User: The target is a type II toxin-antitoxin system VapC family toxin from the DPANN group.

Target sequence: MKQKYYLDTCIWRDYYENRSDKFRPLGEWALELLNLIIKNKDEILVSELVIKELGTEYSKGRIKDLFEINGVTILFIPTLQQQRFEAIKLSQKRKVHASDALHAVLARDNKAILVSRDNHFLELLDIVDVKKPEDLI

Starting nanobody: QVQLVESGGGLVQAGGSLRLSCAASGFTSDIDVMYWYRQAPGKEREWVAAIFSEIGIVEYADSVKGRFTISRDNAKNTVYLQMNSLKPEDTAVYYCYVFDGSDYWGQGTQVTVSA

The two are predicted to dock like this:
């Protein structure tokens, strides 16, 4: 069975900009995860929310190029109104941003591992499997 | 003011075709994704198709895949749904939908497919 990965926006940014902090090669870990996904012929899911969040920093052409990674299968998933509604309720109940809740709902409903290093997802671990790139490589 | 206006609905025999249109106006930002939904009598509104215009990707619900085609004319800010090989179970009110901080729905256009 192919594993599905839902990369939140920060992971895409880590990969694209080869980011690091003082002690962590965040971009290299994101690249290693992509290489593992390619090797295993697994799939990456992309939502409207991820595209919109990337659009705040990158041009449309650059976003399109980002998703044309050789050897990676990318599946674009719709965002359903009921998922948006659930995310709002979850955001209010768990005191997380609605966008984080929507990422979690989308990953859950598509049976994907949510890949993120954002600690806000600790409030959502009963809903979705969350992993950092370095925990998967 | 944001508006979505559907047209093209009607009565058609099973096996026939219809082409729906949705004209979008009043948006202050680019619309990245446009959706078609439908609602049959007594049922909840269900997703039918989506077009991710900026990256040139289309997606369909399994029930319509291979029969329906979504497309967009960016110059007119209009999305289309070509519906072929129509079945009685496709009978519904068809809605255009956009999310841009809020939900925006059109008024809907009735499609009726007779046996």
């Amino acid at each position: 069975m192919k594993q599905k990965y839902y990369l939140d926006t920060c992971i895409w940014r880590d990969y694209y900009e080869n980011r690091s902090d003082k002690f962590r090669p965040l971009g290299e870990w994101a690249l290693e995860l992509l290489n593992l996904i390619i090797k295993n012929k697994d799939e990456i899911l992309v939502s409207e929310l991820v595209i919109k969040e990337l659009g705040t920093e990158y041009s449309k052409g650059r976003i399109k190029d980002l998703f044309e990674i050789n050897g990676v299968t990318i599946l674009f998933i719709p965002t359903l109104q009921q998922q948006r509604f659930e995310a709002i309720k979850l955001s209010q109940k768990r005191k997380v941003h609605a966008s984080d809740a929507l990422h979690a709902v989308l990953a859950r409903d598509n049976k994907a591992i949510l890949v993120s290093r954002d600690n806000h997802f600790l409030e959502l671990l009963d809903i979705v499997d969350v992993k950092k790139p370095e925990d998967l490589i | 003011q944001v508006q979505l206006v559907e047209s093209g609905g009607g009565l058609v025999q099973a096996g026939g075709s219809l082409r729906l249109s949705c004209a979008a106006s009043g948006f202050t930002s680019d619309i990245d994704v446009m959706y078609w939904y439908r609602q049959a009598p007594g049922k909840e509104r269900e997703w039918v198709a989506a077009i991710f215009s900026e990256i040139g990707i289309v997606e369909y619900a399994d029930s319509v895949k291979g029969r329906f085609t979504i497309s967009r004319d960016n110059a007119k800010n209009t999305v289309y749904l070509q519906m072929n090989s129509l079945k009685p179970e496709d009978t519904a009110v068809y809605y255009c939908y956009v999310f841009d901080g809020s939900d925006y729905w059109g008024q809907g256009t009735q499609v009726t497919v007779s046996a």

Every structure and binding outcome here is a prediction, with nothing measured.

With residues numbered sequentially along each chain, the first step changes the binder's D to Y at position 30, V to I at 33, Y to F at 35 and D to F at 103. What happens?

Model: The modelled interface deteriorates sharply, and no reliable pose emerges. In the starting design, D30 forms a salt bridge with target K60, V33 and Y35 meet target E48, and D103 hydrogen-bonds to target Q81. The changes remove several polar groups at once, so none can be singled out.

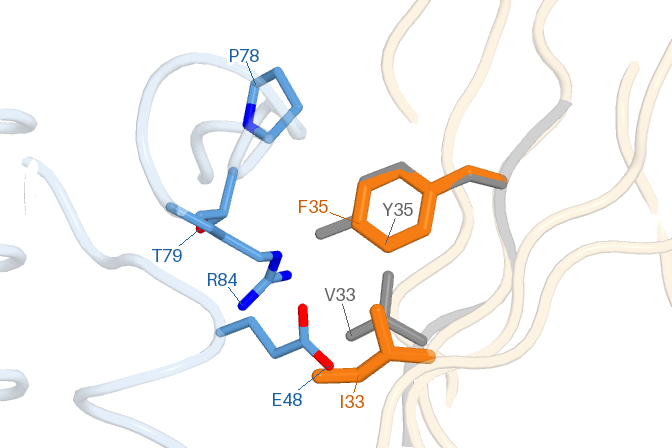
Y to F at 35 and V to I at 33, overlaid on the earlier pose near target E48, P78 and T79, with old side chains gray, new ones orange and target residues blue. Dashes in these pictures mark polar contacts in a single prediction; some don't hold up in repeat predictions, and the text doesn't count them.

User: What about Y to Q at position 35, in CDR1?

Model: Computed binding drops steeply, again without a dependable pose. Y35 hydrogen-bonds to target E48 and the T79 backbone while resting against P78. Glutamine is polar too, but probably lacks the reach and flat surface needed.

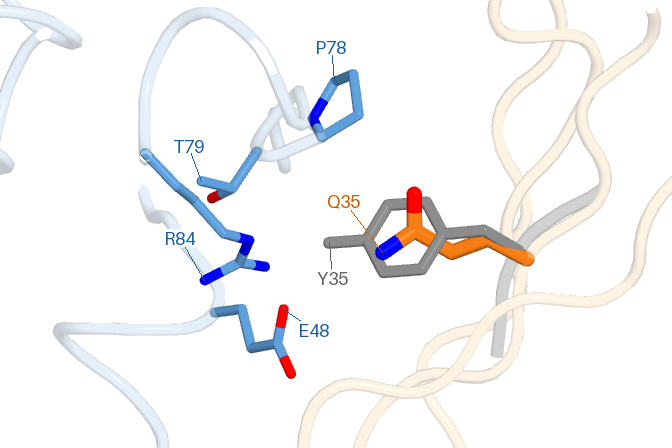
Y to Q at 35, overlaid on the earlier pose near target E48, P78 and T79.

User: Suppose we change F to Y at 52, E to Q at 54, I to W at 57 and F to Y at 99.

Model: The design is about level by the score, so the parent sequence stays. Y52 hydrogen-bonds to the target's I77 backbone, and W57 reaches target F67. However, both salt bridges to target K60 go, with one from binder D32 appearing instead, and Y35 loses its backbone hydrogen bond. Gains and losses may cancel.

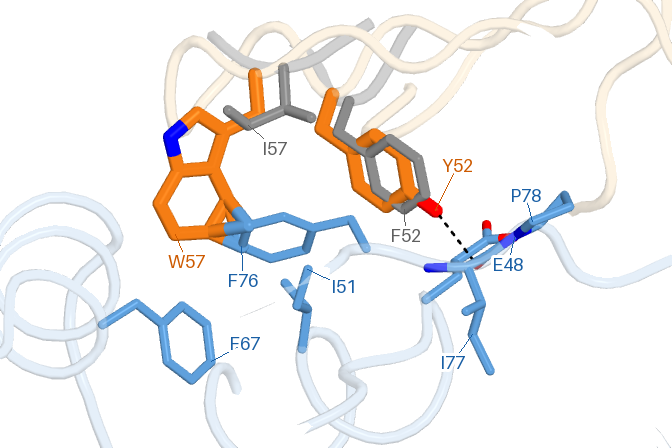
F to Y at 52 and I to W at 57, near target F67, F76 and I77.

User: And F to L at position 99, in CDR3?

Model: This is far inferior by the score, and its placement is uncertain. F99 lies against target R84. An aromatic face suits arginine's flat, charged end, and leucine presumably cannot replace it.

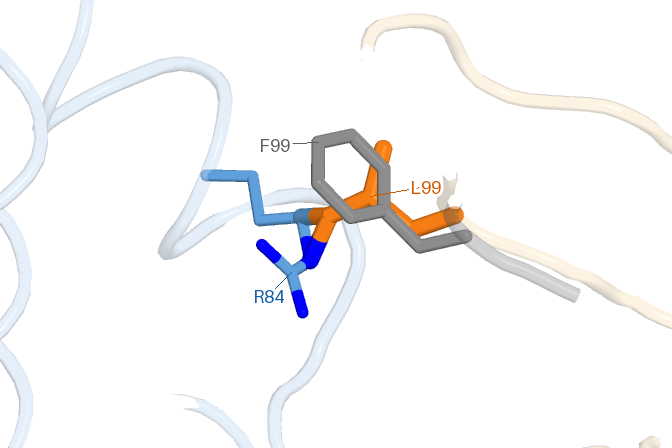
F to L at 99, beside target R84.

User: How does Y to F at position 35 fare alone?

Model: Predicted binding goes down heavily, leaving no trustworthy pose. Only the hydroxyl is removed, which suggests that the hydrogen bonds to target E48 and T79 anchor the binder.

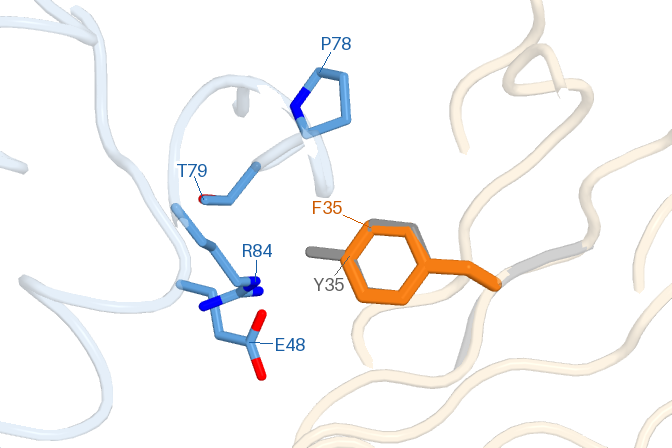
Y to F at 35, overlaid on the earlier pose near target E48 and T79.

User: What does I to L at position 31, in CDR1, do?

Model: The modelled interface improves, and this becomes the parent sequence. I31 has no consistent contact, whereas L31 nestles against I51 and K52 on a target helix. Binder D32 also gains a salt bridge to K52, so leucine's different branching may help seat the loop.

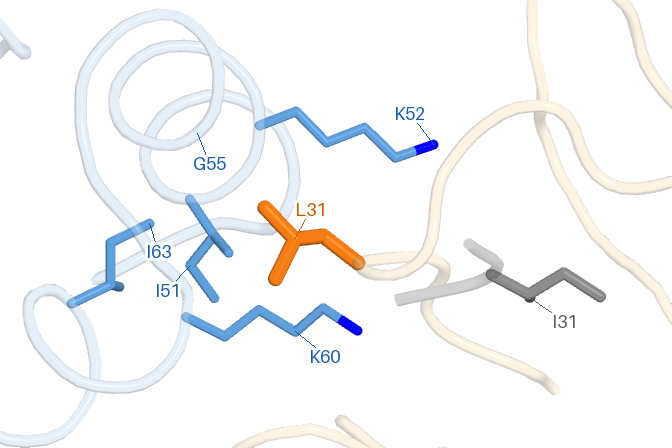
I to L at 31, with the old binder overlaid on the new pose near target I51 and K52.

User: Next is E to L at position 54, in CDR2.

Model: Computed binding goes up, and the change is kept. The salt bridge to target K60 is lost, but leucine still touches that lysine and adds target I63. Nonpolar contact with these side chains appears to be worth more than the charge pair.

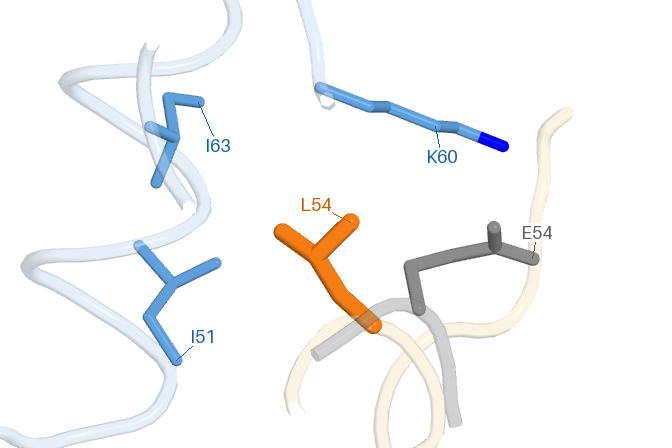
E to L at 54, near target K60 and I63.

User: What about F to L at position 52, in the same loop?

Model: The modelled interface deteriorates badly. Binder F52 spans target I51, F76 and I77, while leucine keeps only F76. It seems too small for this hydrophobic patch.

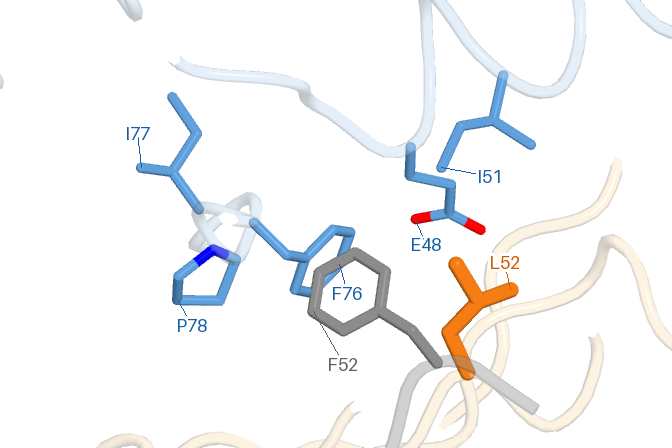
F to L at 52, near target I51, F76 and I77.

User: Take D to V at 30, L to V at 54, I to E at 57 and Y to V at 97 together.

Model: The result is much inferior by the score. V30 only grazes target K60, V54 loses target I63, V97 gives up the hydrogen bond to target R84, and E57 puts a charge against target F76. Any could contribute, despite a new salt bridge from binder D103 to R84.

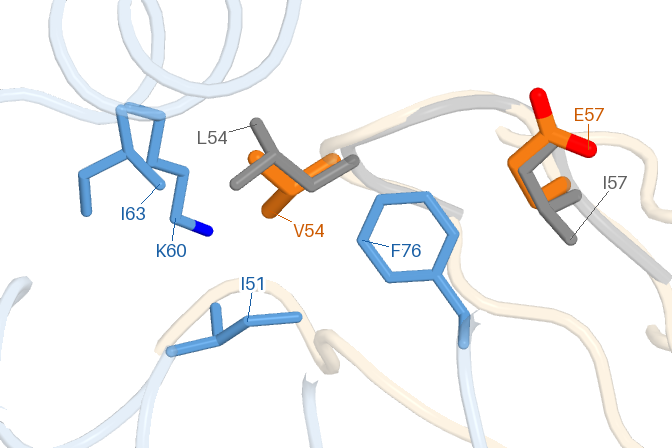
L to V at 54 and I to E at 57, near target K60, I63 and F76.

User: And just Y to W at position 97, in CDR3?

Model: Computed binding goes down. Tryptophan leans on target Q81 and R84 but loses tyrosine's hydrogen bond to R84. Extra bulk apparently does not repay that loss.

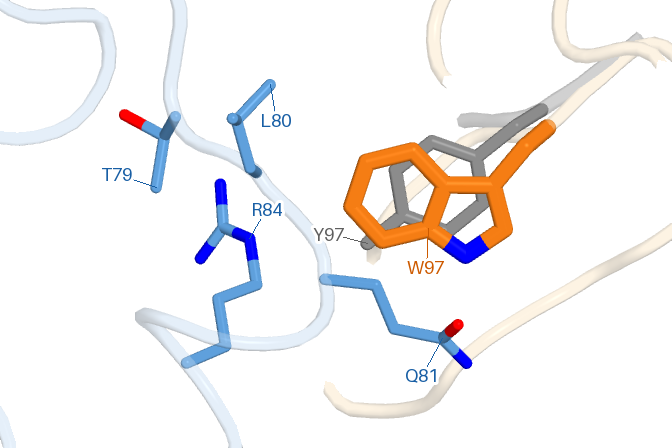
Y to W at 97, near target Q81 and R84.

User: What follows from A to M at 50, L to I at 54, I to V at 57 and E to Y at 59?

Model: The modelled interface deteriorates greatly. M50 covers target F76, I77 and P78, Y59 meets P78, and I54 and V57 keep their positions' partners. Binder F52 loses I77 and now touches target S47 and E48. Crowding may displace it, but the contacts do not settle the cause.

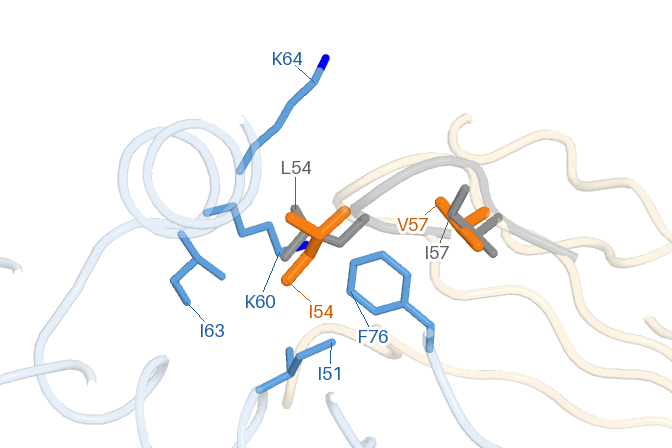
L to I at 54 and I to V at 57, near target K60, I63 and F76.

User: How about F to Y at position 52 by itself?

Model: Predicted binding falls a long way. Tyrosine hydrogen-bonds to the target's I77 backbone but loses the packing against I51 and I77. It is tolerated among other changes in step three, where it retains I51, so its fit may depend on its neighbors.

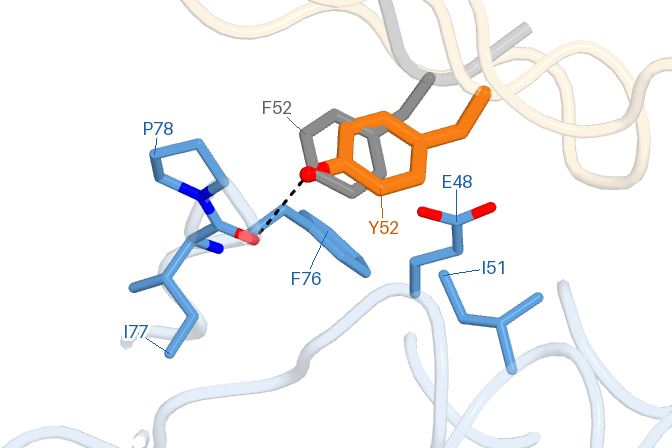
F to Y at 52, near target I51, F76 and I77.

User: Does Y to F at position 35 behave differently with L31 and L54 in place?

Model: No, it is again far inferior by the score, with no settled pose. Those leucines apparently cannot make up for the hydroxyl's bonds to target E48 and T79.

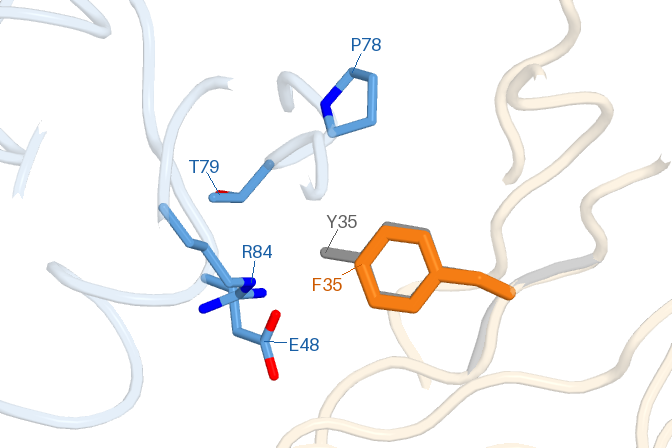
Y to F at 35, overlaid on the earlier pose near target E48, P78 and T79.

User: What happens with F to I at position 52?

Model: Computed binding declines sharply. Like leucine, isoleucine reaches only target F76, and binder Y37 also loses its hydrogen bond to the target's Q81 backbone. Hydrophobicity alone seems insufficient without the ring's breadth.

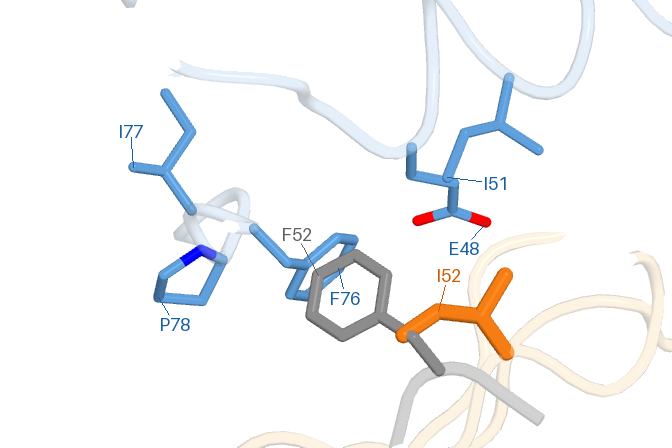
F to I at 52, near target I51, F76 and I77.

User: And Y to N at position 35?

Model: The modelled interface deteriorates severely. Asparagine holds no lasting contact, probably being too short for target E48 and T79. Elsewhere, binder D30 loses its packing on target K60, and binder L54 parts from target I63.

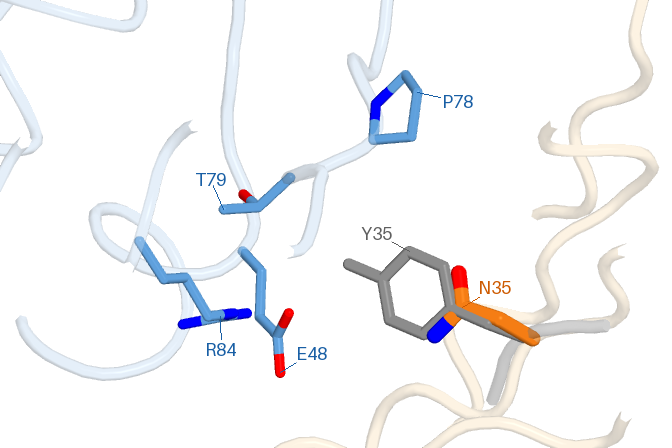
Y to N at 35, near target E48, P78 and T79.

User: Consider S to T at 53, I to V at 55, I to A at 57 and F to Y at 99.

Model: This is superior by the score, and all four changes enter the parent sequence. Their own partners stay the same: V55 and A57 touch target F76, Y99 lies on target R84, and position 53 remains free. Binder D32 gains target I51 and takes over the K60 salt bridge from D30, while binder Y37 now packs against target Q81. The binder may settle more snugly, but no single change can take the credit.

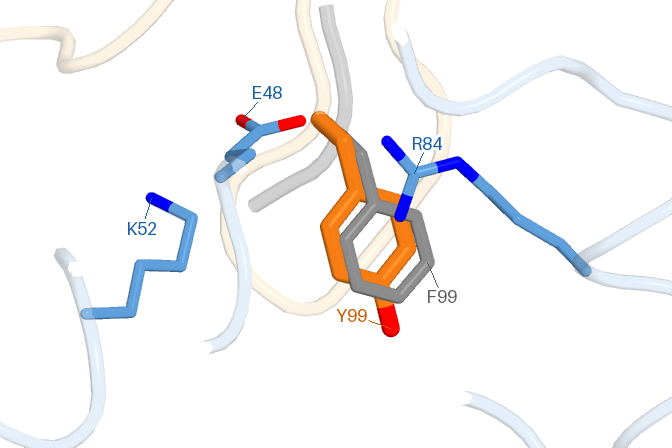
F to Y at 99, near target E48, K52 and R84.

User: What about Y to W at position 35?

Model: Computed binding goes down steeply. Tryptophan contacts target P78, T79 and L80 but makes neither of tyrosine's hydrogen bonds. The contacts just gained by binder D32 and Y37 also vanish, suggesting that the larger ring shifts the binder.

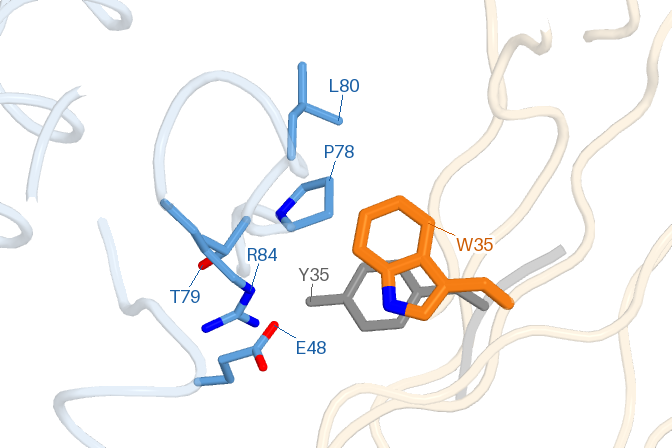
Y to W at 35, near target E48, P78, T79 and L80.

User: Which design is best overall, and what does this target want?

Model: The design from step sixteen, carrying L31, T53, L54, V55, A57 and Y99, is far superior to the start by the score and has a confidently predicted interface.

Its sequence is: QVQLVESGGGLVQAGGSLRLSCAASGFTSDLDVMYWYRQAPGKEREWVAAIFTLVGAVEYADSVKGRFTISRDNAKNTVYLQMNSLKPEDTAVYYCYVYDGSDYWGQGTQVTVSA

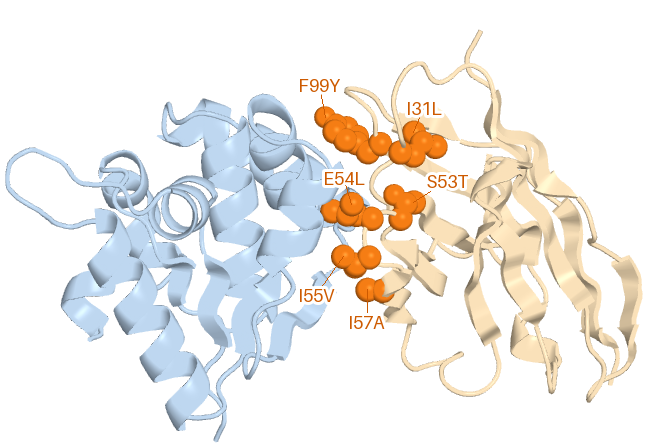
The final complex, with the target pale blue, the binder pale orange and side chains that differ from the start as orange spheres.

The predictions favor tyrosine at binder position 35, bonding to target E48 and the T79 backbone, and phenylalanine at 52, spanning target I51, F76 and I77. Near target R84, they favor an aromatic ring at 99 and a hydrogen-bonding tyrosine at 97. Binder framework residues Y37 and W105 meet target Q81, while W47 covers target P78 and L80.

Along the target's helices, the predictions prefer leucine at binder position 54, against K60, I63 and K64, with binder D32 pairing with K52 and K60. Leucine at 31 also helps, though it is not among the final design's contacts. Small nonpolar residues at 55 and 57 suffice beside target F76.

The changes to avoid, by these predictions, are replacing Y35, even with another aromatic, putting aliphatic side chains at 52 or 99, and trading the hydrogen bond at 97 for bulk.